# Swapping side chains on a minibinder against a Gemmata protein

The target is a TIGR03067 domain-containing protein from Gemmata.

Target sequence: MKWATSAVVLAMCAAGYGADPTPETELKALKGSWVAESEELNGVVTPKEKLDRTLVVEGDKATNTFKRGAATHTSEVKLVLDPSKAPKLMDMLGKDFERKAIYKLEDGKLWVCVQHDPKKGRPTGFKTTAGSGYGVAVYVKKK

Starting binder: DEELERVLQFMISRGYLSAEEIEPAKEVMERIEERRGKSGGLSEEERQRLMRSDEFTEELEEAVEEEEEAEEQ

Co-folded model of the target and the binder:
Amino acid sequence: MKWATSAVVLAMCAAGYGADPTPETELKALKGSWVAESEELNGVVTPKEKLDRTLVVEGDKATNTFKRGAATHTSEVKLVLDPSKAPKLMDMLGKDFERKAIYKLEDGKLWVCVQHDPKKGRPTGFKTTAGSGYGVAVYVKKK
Amino acid sequence: DEELERVLQFMISRGYLSAEEIEPAKEVMERIEERRGKSGGLSEEERQRLMRSDEFTEELEEAVEEEEEAEEQ
């Protein structure tokens, strides 16, 4: 009587299939131009009139532009994503630096929290406090 | 001293300053702190707020322009 054994094995194999997010599918979801609608740094909210930040994602490349007075500051990083974690992981790799971050897509908005202190670890959430080294921004897609 | 350097590096990392602006930014911060009678006494939070202020931005732009003019001589 071997009728039940084969069915159990097949059912276990089928349980692993689905549209699980991959780094590639997540990068496609991030593709485009994003404008920051809010920002908080080390527990301090950035006033809206001083917030002029844009993030452009193409492939695994992200370009951040920040405007302040007459100055424009631009930086480019390579994104390495791990959507299998909660919160989802994002590493930002520059020429001479690496920053550890987390991200989420929620209600059409992109949340990114970055650890800016090289002596501290990846953010554990999207809230900042004084001395955390965190910068969080909420982006809306530019159309 | 070390706290100011940490704040400057944070602001560079976040894109509020470029690496080329470090020295004039340090000079502007020291001038503002001295003018307010708080030389070396501002917290990191106070320094971050100040580095995002119009006062700092305007003085930084002047300091950068002065540095560029001096180098052209």
């Amino acid at each position: 009587m071997k009728w039940a054994t084969s069915a159990v094995v097949l059912a276990m194999c089928a349980a692993g299939y689905g549209a699980d997010p991959t780094p590639e599918t997540e990068l496609k979801a991030l593709k485009g131009s994003w404008v920051a609608e809010s920002e908080e740094l080390n527990g301090v909210v950035t006033p809206k009139e001083k917030l002029d930040r844009t993030l452009v994602v193409e492939g695994d490349k992200a370009t951040n532009t920040f405007k302040r007075g007459a100055a424009t500051h631009t930086s480019e990083v390579k994104l390495v994503l791990d959507p299998s974690k909660a919160p989802k992981l994002m590493d930002m790799l520059g020429k001479d630096f690496e920053r550890k971050a987390i991200y989420k897509l929620e209600d059409g908005k992109l949340w990114v929290c970055v650890q800016h202190d090289p002596k501290k670890g990846r953010p554990t959430g999207f809230k900042t406090t004084a001395g955390s080294g965190y910068g969080v921004a909420v982006y809306v897609k530019k159309k | 001293d070390e706290e100011l350097e940490r704040v400057l590096q944070f602001m560079i990392s976040r894109g509020y300053l470029s690496a080329e602006e470090i020295e004039p930014a340090k000079e502007v911060m020291e001038r503002i702190e001295e003018r307010r009678g708080k030389s070396g006494g501002l917290s990191e939070e106070e320094r971050q707020r100040l580095m995002r202020s119009d006062e700092f931005t305007e003085e930084l732009e002047e300091a950068v322009e002065e540095e560029e003019e001096a180098e052209e001589q």

All structures and binding outcomes here come from a model, and none has been measured.

## Step 1: Binder positions 14 and 61

Problem: Arg14 forms a salt bridge with target Glu39 and lies against Leu41, Arg53, His116 and Gly135, while Glu61 hydrogen-bonds to the target's Ala70 backbone. What do p.Arg14Asn and p.Glu61Pro do?

Solution: Predicted affinity falls sharply, and the model cannot place the binder reliably. Asparagine may be too short for this pocket, and proline may disrupt helix 4. The starting binder remains the working design.

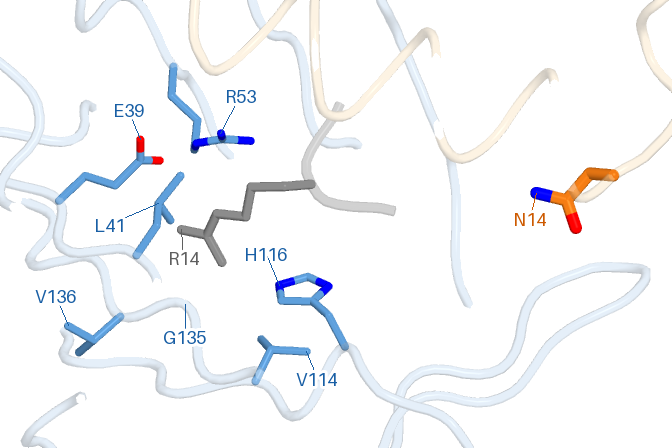
p.Arg14Asn, overlaid on the earlier pose near target Glu39, Leu41 and His116, with the old side chain gray, the new one orange and target residues blue. In every panel, a dashed line is a polar contact in that particular model; the discussion ignores those that don't recur across predictions.

## Step 2: Binder positions 14 and 17

Problem: Arg14 spans that same pocket, and loop residue Leu17 grazes target Arg68 and His73. How do p.Arg14Leu and p.Leu17Ile fare?

Solution: The pair scores far below the working design and is dropped. Leu14 keeps only target Leu41 and His116, and Ile17 brushes Arg68. Leucine perhaps gives up arginine's polar bonds without filling enough space in return.

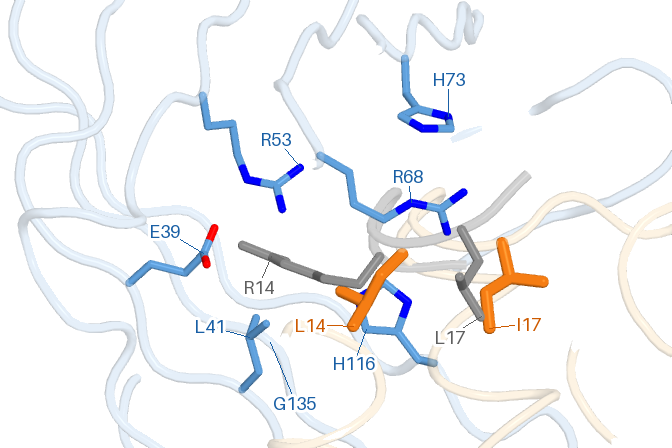
p.Arg14Leu and p.Leu17Ile with target Leu41, Arg68, His73 and His116.

## Step 3: Binder positions 14 and 45

Problem: Arg14 pairs with target Glu39 but also sits near the like-charged Arg53, and Glu45 in helix 3 rests on target Val44. What follows from p.Arg14Phe and p.Glu45Gln?

Solution: The swaps are predicted to improve binding, and both enter the working design. Phe14 lies against target Glu39, Leu41, His116 and Gly135, keeping a backbone hydrogen bond to Arg53. Gln45 adds target Ala130 and a bond to the Asn42 backbone. A broad ring may fill the pocket better than asparagine or leucine while avoiding charge repulsion, though either swap could contribute.

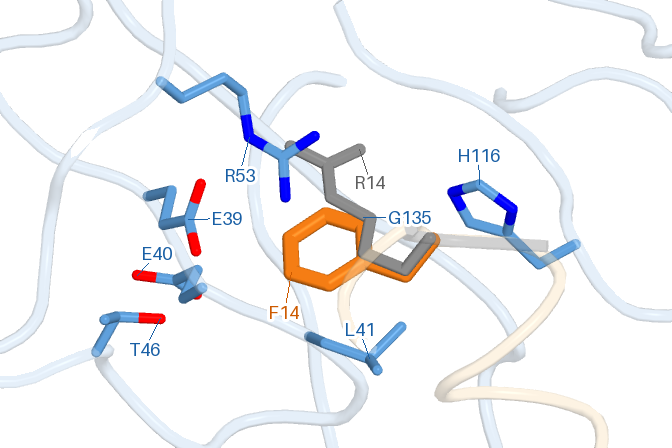
p.Arg14Phe among target Glu39, Leu41, Arg53 and His116.

## Step 4: Binder positions 11 and 57

Problem: Met11 only grazes target Leu41, and Thr57 does the same to target Arg68 and Gly69. Do p.Met11His and p.Thr57Ser matter?

Solution: This variant is predicted to bind more weakly and is set aside. His11 settles against target Leu41, and Ser57 skims Lys50 and Arg68. Binder Gln48 loses its hold on target Leu41, so the cost may be indirect.

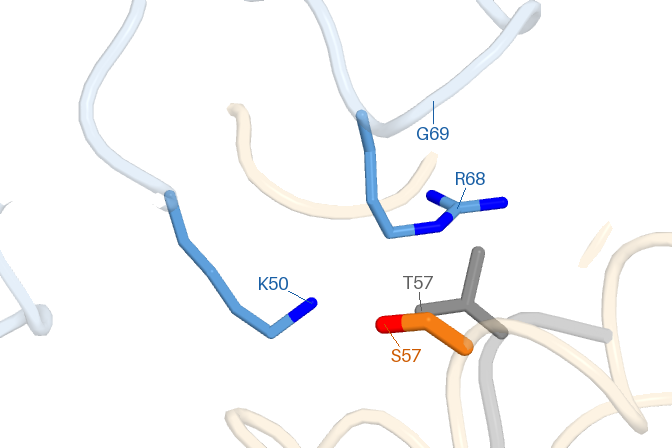
p.Thr57Ser near target Lys50, Arg68 and Gly69.

## Step 5: Binder positions 10 and 60

Problem: Phe10 in helix 1 covers target His116, Asp117 and Gly133, while Leu60 lightly meets target Arg68. What about p.Phe10Met and p.Leu60Gln?

Solution: Predicted affinity drops steeply, with no dependable pose, and neither swap stays. Flexible methionine may be a poor substitute for a flat ring, or a polar residue at 60 may loosen the binder's fold.

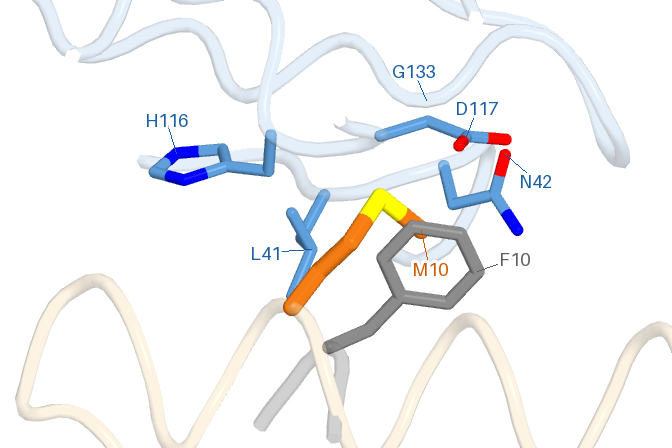
p.Phe10Met beside target His116, Asp117 and Gly133.

## Step 6: Binder positions 52 and 53

Problem: Arg52 leans on target Thr46 and hydrogen-bonds to it, and Ser53 just reaches target Lys50. How do p.Arg52Lys and p.Ser53Lys score?

Solution: They score far below the working design, which stands, and the model finds no convincing placement. Lysine lacks arginine's flat end, which may matter against target Thr46. Binder Lys53 could also repel target Lys50.

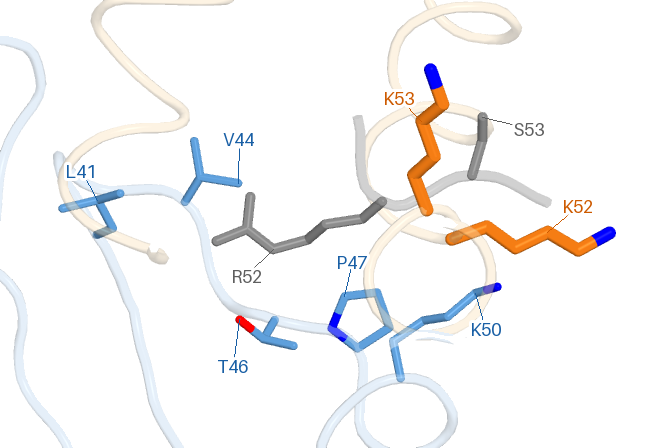
p.Arg52Lys and p.Ser53Lys, overlaid on the earlier pose near target Thr46 and Lys50.

## Step 7: Binder positions 44 and 52

Problem: Glu44 makes only glancing contact with target Gly131, and Arg52 holds target Thr46. What happens with p.Glu44Leu and p.Arg52Tyr?

Solution: Predicted affinity rises, and both swaps are carried forward. Leu44 rests against target Asn42. Tyr52 keeps the Thr46 hydrogen bond, extends over target Pro47 and bonds to Lys50 through the backbone. Aromatic rings often sit well on proline, a plausible advantage over arginine and lysine, but Leu44 may share the credit.

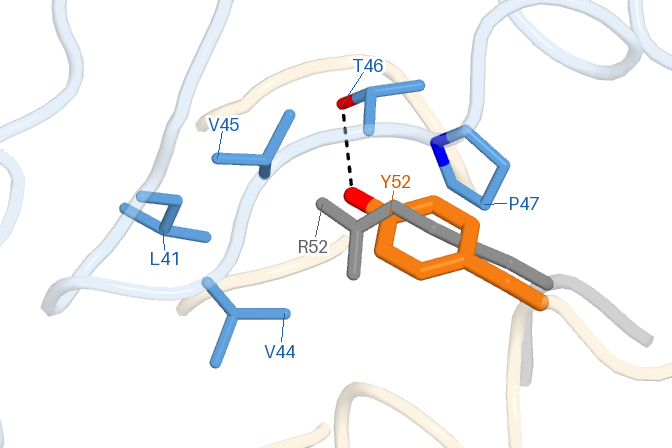
p.Arg52Tyr with target Val44, Thr46 and Pro47.

## Step 8: Binder positions 54 and 61

Problem: In helix 4, Asp54 forms a salt bridge with target Lys50, and Glu61 now only brushes target Ala70. What do p.Asp54Glu and p.Glu61Ser change?

Solution: Predicted binding is about the same, so the working design stays. Glu54 preserves the bridge, and Ser61 has no lasting contact. Either acid seems able to reach the flexible lysine.

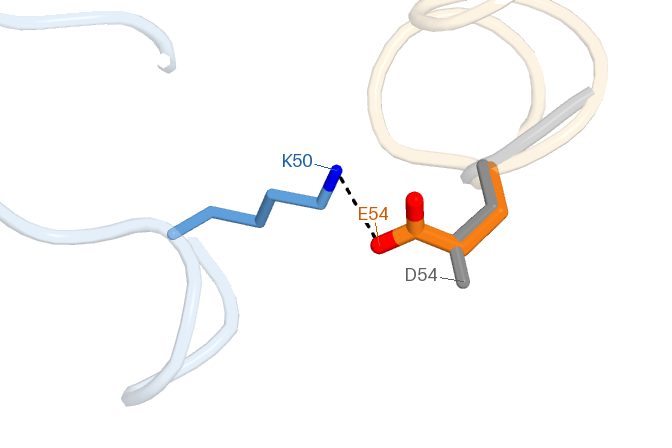
p.Asp54Glu next to target Lys50.

## Step 9: Binder positions 21 and 49

Problem: Glu21 in helix 2 makes a salt bridge with target Arg68 and a hydrogen bond to His73, while Arg49 lies on target Val44. How do p.Glu21Arg and p.Arg49Met fare?

Solution: They are predicted to impair binding and are not kept. Met49 still meets target Val44, but Arg21 has no stable partner. Reversing the charge opposite target Arg68 is the likelier cost.

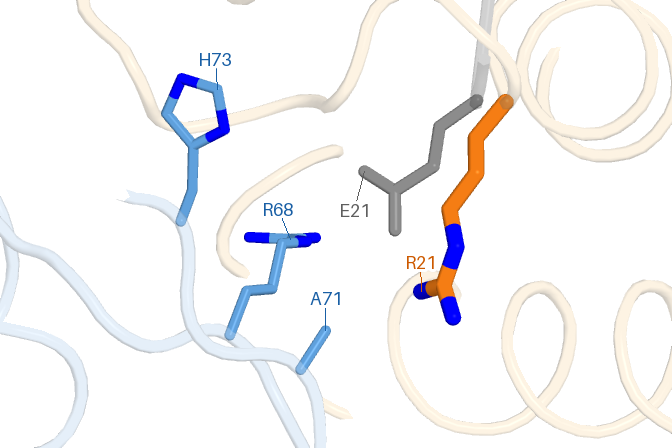
p.Glu21Arg near target Arg68 and His73.

## Step 10: Binder positions 16 and 48

Problem: Loop residue Tyr16 nestles against target Phe66 and Arg68, with a backbone bond to the latter. Gln48 touches target Leu41 and Val44 and hydrogen-bonds to Asn42 and the Leu41 backbone. What comes of p.Tyr16Pro and p.Gln48Val?

Solution: The variant is predicted to bind far more weakly and is discarded. Pro16 only skims the surface, and Val48 retains just target Val44. Proline has no backbone NH and valine no polar tip, so lost hydrogen bonds and reduced packing probably both contribute.

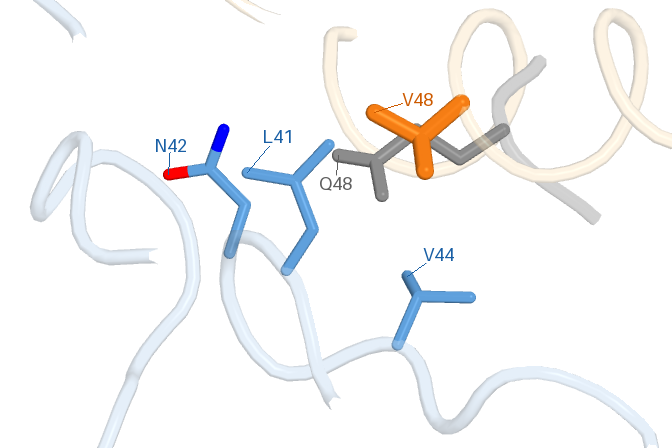
p.Gln48Val beside target Leu41, Asn42 and Val44.

## Step 11: Binder positions 6 and 45

Problem: Arg6 pairs with target Asp117 but sits near the positive Lys120. Gln45 touches target Val44 and Ala130 and bonds to the Asn42 backbone. What is the effect of p.Arg6Gln and p.Gln45Asn?

Solution: The variant scores about level with the working design and is not adopted. Gln6 loses steady contact, and Asn45 keeps only target Val44. The lost bonds seem dispensable, with relief from repulsion perhaps offsetting the salt bridge.

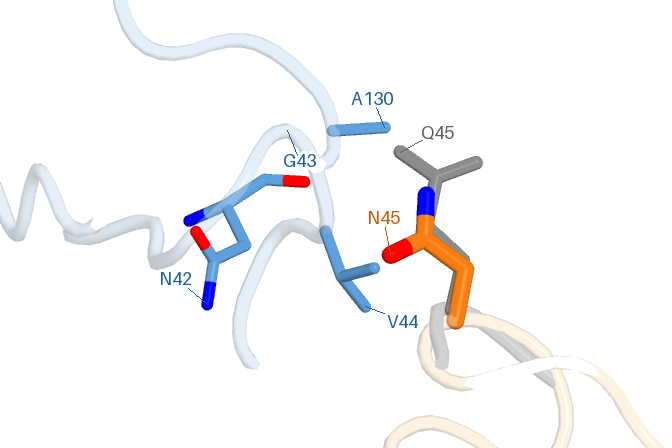
p.Gln45Asn with target Asn42, Val44 and Ala130.

## Step 12: Binder positions 15 and 49

Problem: Gly15 in the first loop grazes target Phe66 and His73, and Arg49 rests on target Val44. What do p.Gly15Phe and p.Arg49Tyr bring?

Solution: Predicted affinity falls, and both are left behind. Phe15 reaches target Asn64 and Ser75, but Tyr49 loses Val44. That loss may outweigh the new contacts, or phenylalanine may strain a turn suited to glycine.

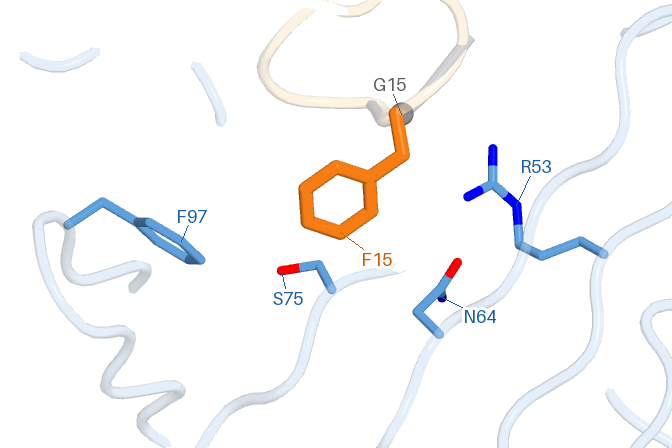
p.Gly15Phe near target Asn64 and Ser75.

## Step 13: Binder positions 15 and 61

Problem: Gly15 lightly meets target Phe66 and His73, as Glu61 does target Ala70. How do p.Gly15Asn and p.Glu61Asp compare?

Solution: Predicted affinity hardly moves, and the working design is retained. Asn15 hydrogen-bonds to target Asn64 and the His73 backbone, while Asp61 bridges to Arg68 and bonds to the Ala70 backbone. Such polar bonds may do little more than replace bonds to water.

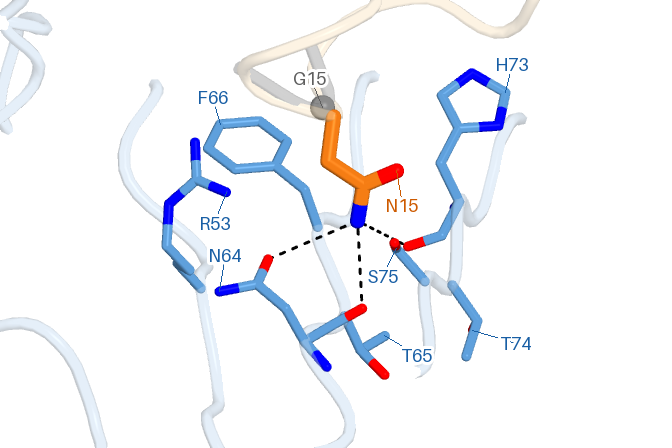
p.Gly15Asn among target Asn64, Phe66 and His73.

## Step 14: Binder positions 6 and 13

Problem: Arg6 bridges to target Asp117, and Ser13 in helix 1 hydrogen-bonds to target Arg99 and His116. What happens with p.Arg6Asn and p.Ser13Leu?

Solution: The pair is predicted to impair binding severely and is dropped. Asn6 just brushes target Asp117. Leu13 presses against target Phe97, Arg99 and His116 without serine's hydrogen bonds. Since step 11 tolerates losing Arg6, a greasy side chain against these polar partners is the stronger suspect.

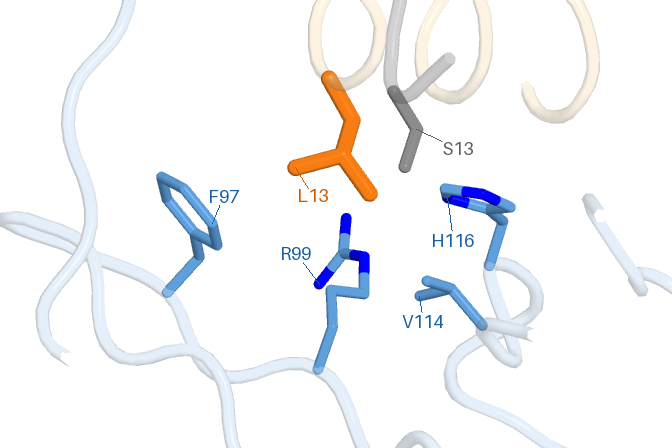
p.Ser13Leu with target Phe97, Arg99 and His116.

## Step 15: Binder positions 45 and 61

Problem: Gln45 contacts target Asn42, Val44 and Ala130, and Glu61 skims target Ala70. What do p.Gln45Glu and p.Glu61Asp do together?

Solution: Predicted binding is essentially unchanged, and neither is carried forward. Glu45 keeps only target Val44, while Asp61 again engages Arg68 and Ala70. Both positions seem forgiving, although a loss and a gain could cancel.

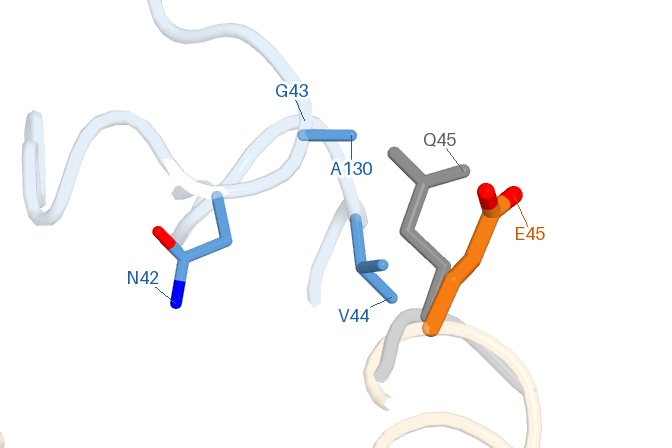
p.Gln45Glu near target Asn42, Val44 and Ala130.

## Step 16: Binder positions 17 and 60

Problem: Leu17 and Leu60 each graze target Arg68, and Leu17 also brushes His73. How do p.Leu17Gln and p.Leu60His score?

Solution: They land far below the working design, which is kept. His60 hydrogen-bonds to target Arg68 and Gln17 stays in light contact, but binder Tyr16, Ser18 and Glu21 lose contacts with target Arg68 or His73. The leucines may support this part of the binder's fold, consistent with steps 2 and 5, though neither is swapped alone.

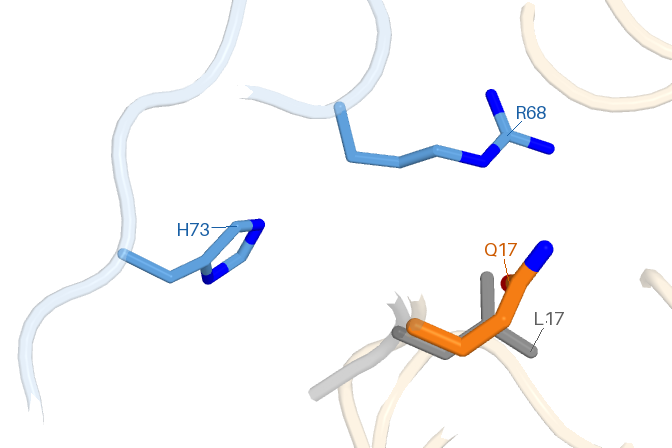
p.Leu17Gln beside target Arg68 and His73.

## Step 17: Binder positions 16 and 21

Problem: Tyr16 lies against target Phe66 and Arg68, and Glu21 bonds to target Arg68 and His73. What follows from p.Tyr16Glu and p.Glu21Asp?

Solution: This variant is predicted to bind more weakly and is passed over. Glu16 gains a salt bridge to target Arg53 but approaches the like-charged Glu39. Asp21 only grazes target His73 and appears too short for the Arg68 bridge. Either change could explain the decline.

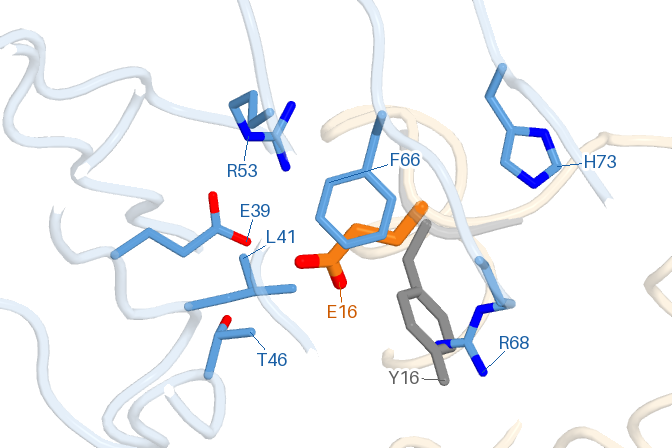
p.Tyr16Glu among target Glu39, Arg53, Phe66 and Arg68.

## Step 18: Binder positions 39 and 45

Problem: Loop residue Ser39 has no regular target contact, while Gln45 meets target Asn42, Val44 and Ala130. What is the effect of p.Ser39Lys and p.Gln45Glu?

Solution: Predicted affinity holds steady, and the working design stays. Lys39 finds no partner, and Glu45 touches only target Val44. Restoring glutamate costs little, which suggests that Phe14 supplies most of the gain in step 3.

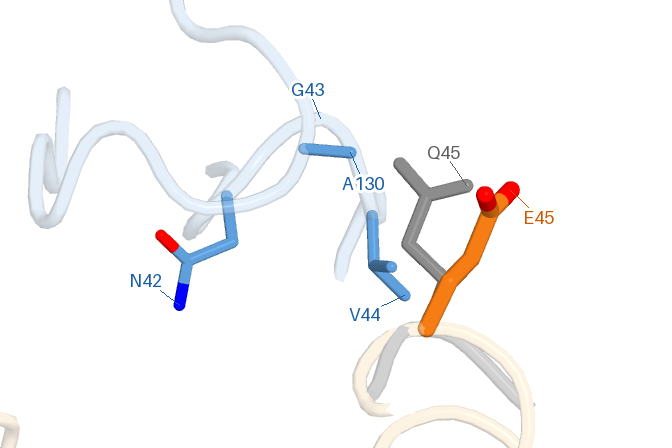
p.Gln45Glu with target Asn42, Val44 and Ala130.

## What this target wants from a binder

The best design comes from step 7 and carries p.Arg14Phe, p.Glu44Leu, p.Glu45Gln and p.Arg52Tyr. It scores far above the starting binder, with a confidently predicted interface.

Final binder: DEELERVLQFMISFGYLSAEEIEPAKEVMERIEERRGKSGGLSLQERQRLMYSDEFTEELEEAVEEEEEAEEQ

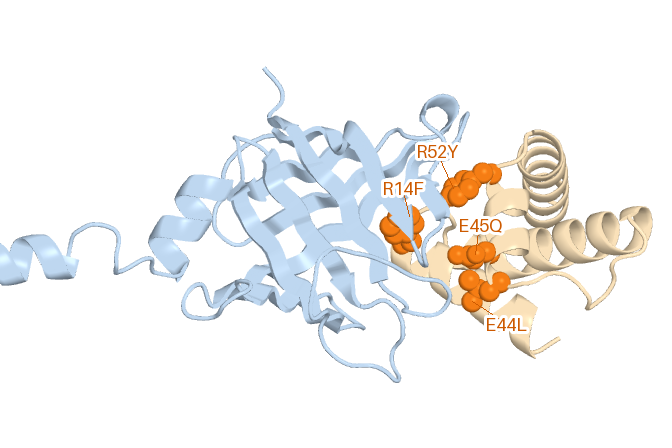
The final complex, with the target pale blue, the binder pale orange and side chains that differ from the start as orange spheres.

Because the swaps come in pairs, each position's role is inferred. The predictions favor aromatic side chains on the binder: Phe10 over target His116, Phe14 between target Leu41 and His116, Tyr16 against target Phe66 and Arg68, and Tyr52 over target Thr46 and Pro47.

Around those rings, they favor a small hydroxyl at binder position 13 for target Arg99 and His116, glutamate at 21 for target Arg68, glutamine at 48 for target Leu41 and Asn42, and either acid at 54 for target Lys50. Leucine is worth keeping at binder positions 17, 44 and 60, while 39, 45 and 61 accept several polar residues.

The predictions argue against smaller side chains at binder position 14, a bulky hydrophobic one at 13, proline at 16 or 61, and positive charge facing target Arg68 or Lys50. Extra polar contacts at the edge do not by themselves ensure tighter predicted binding.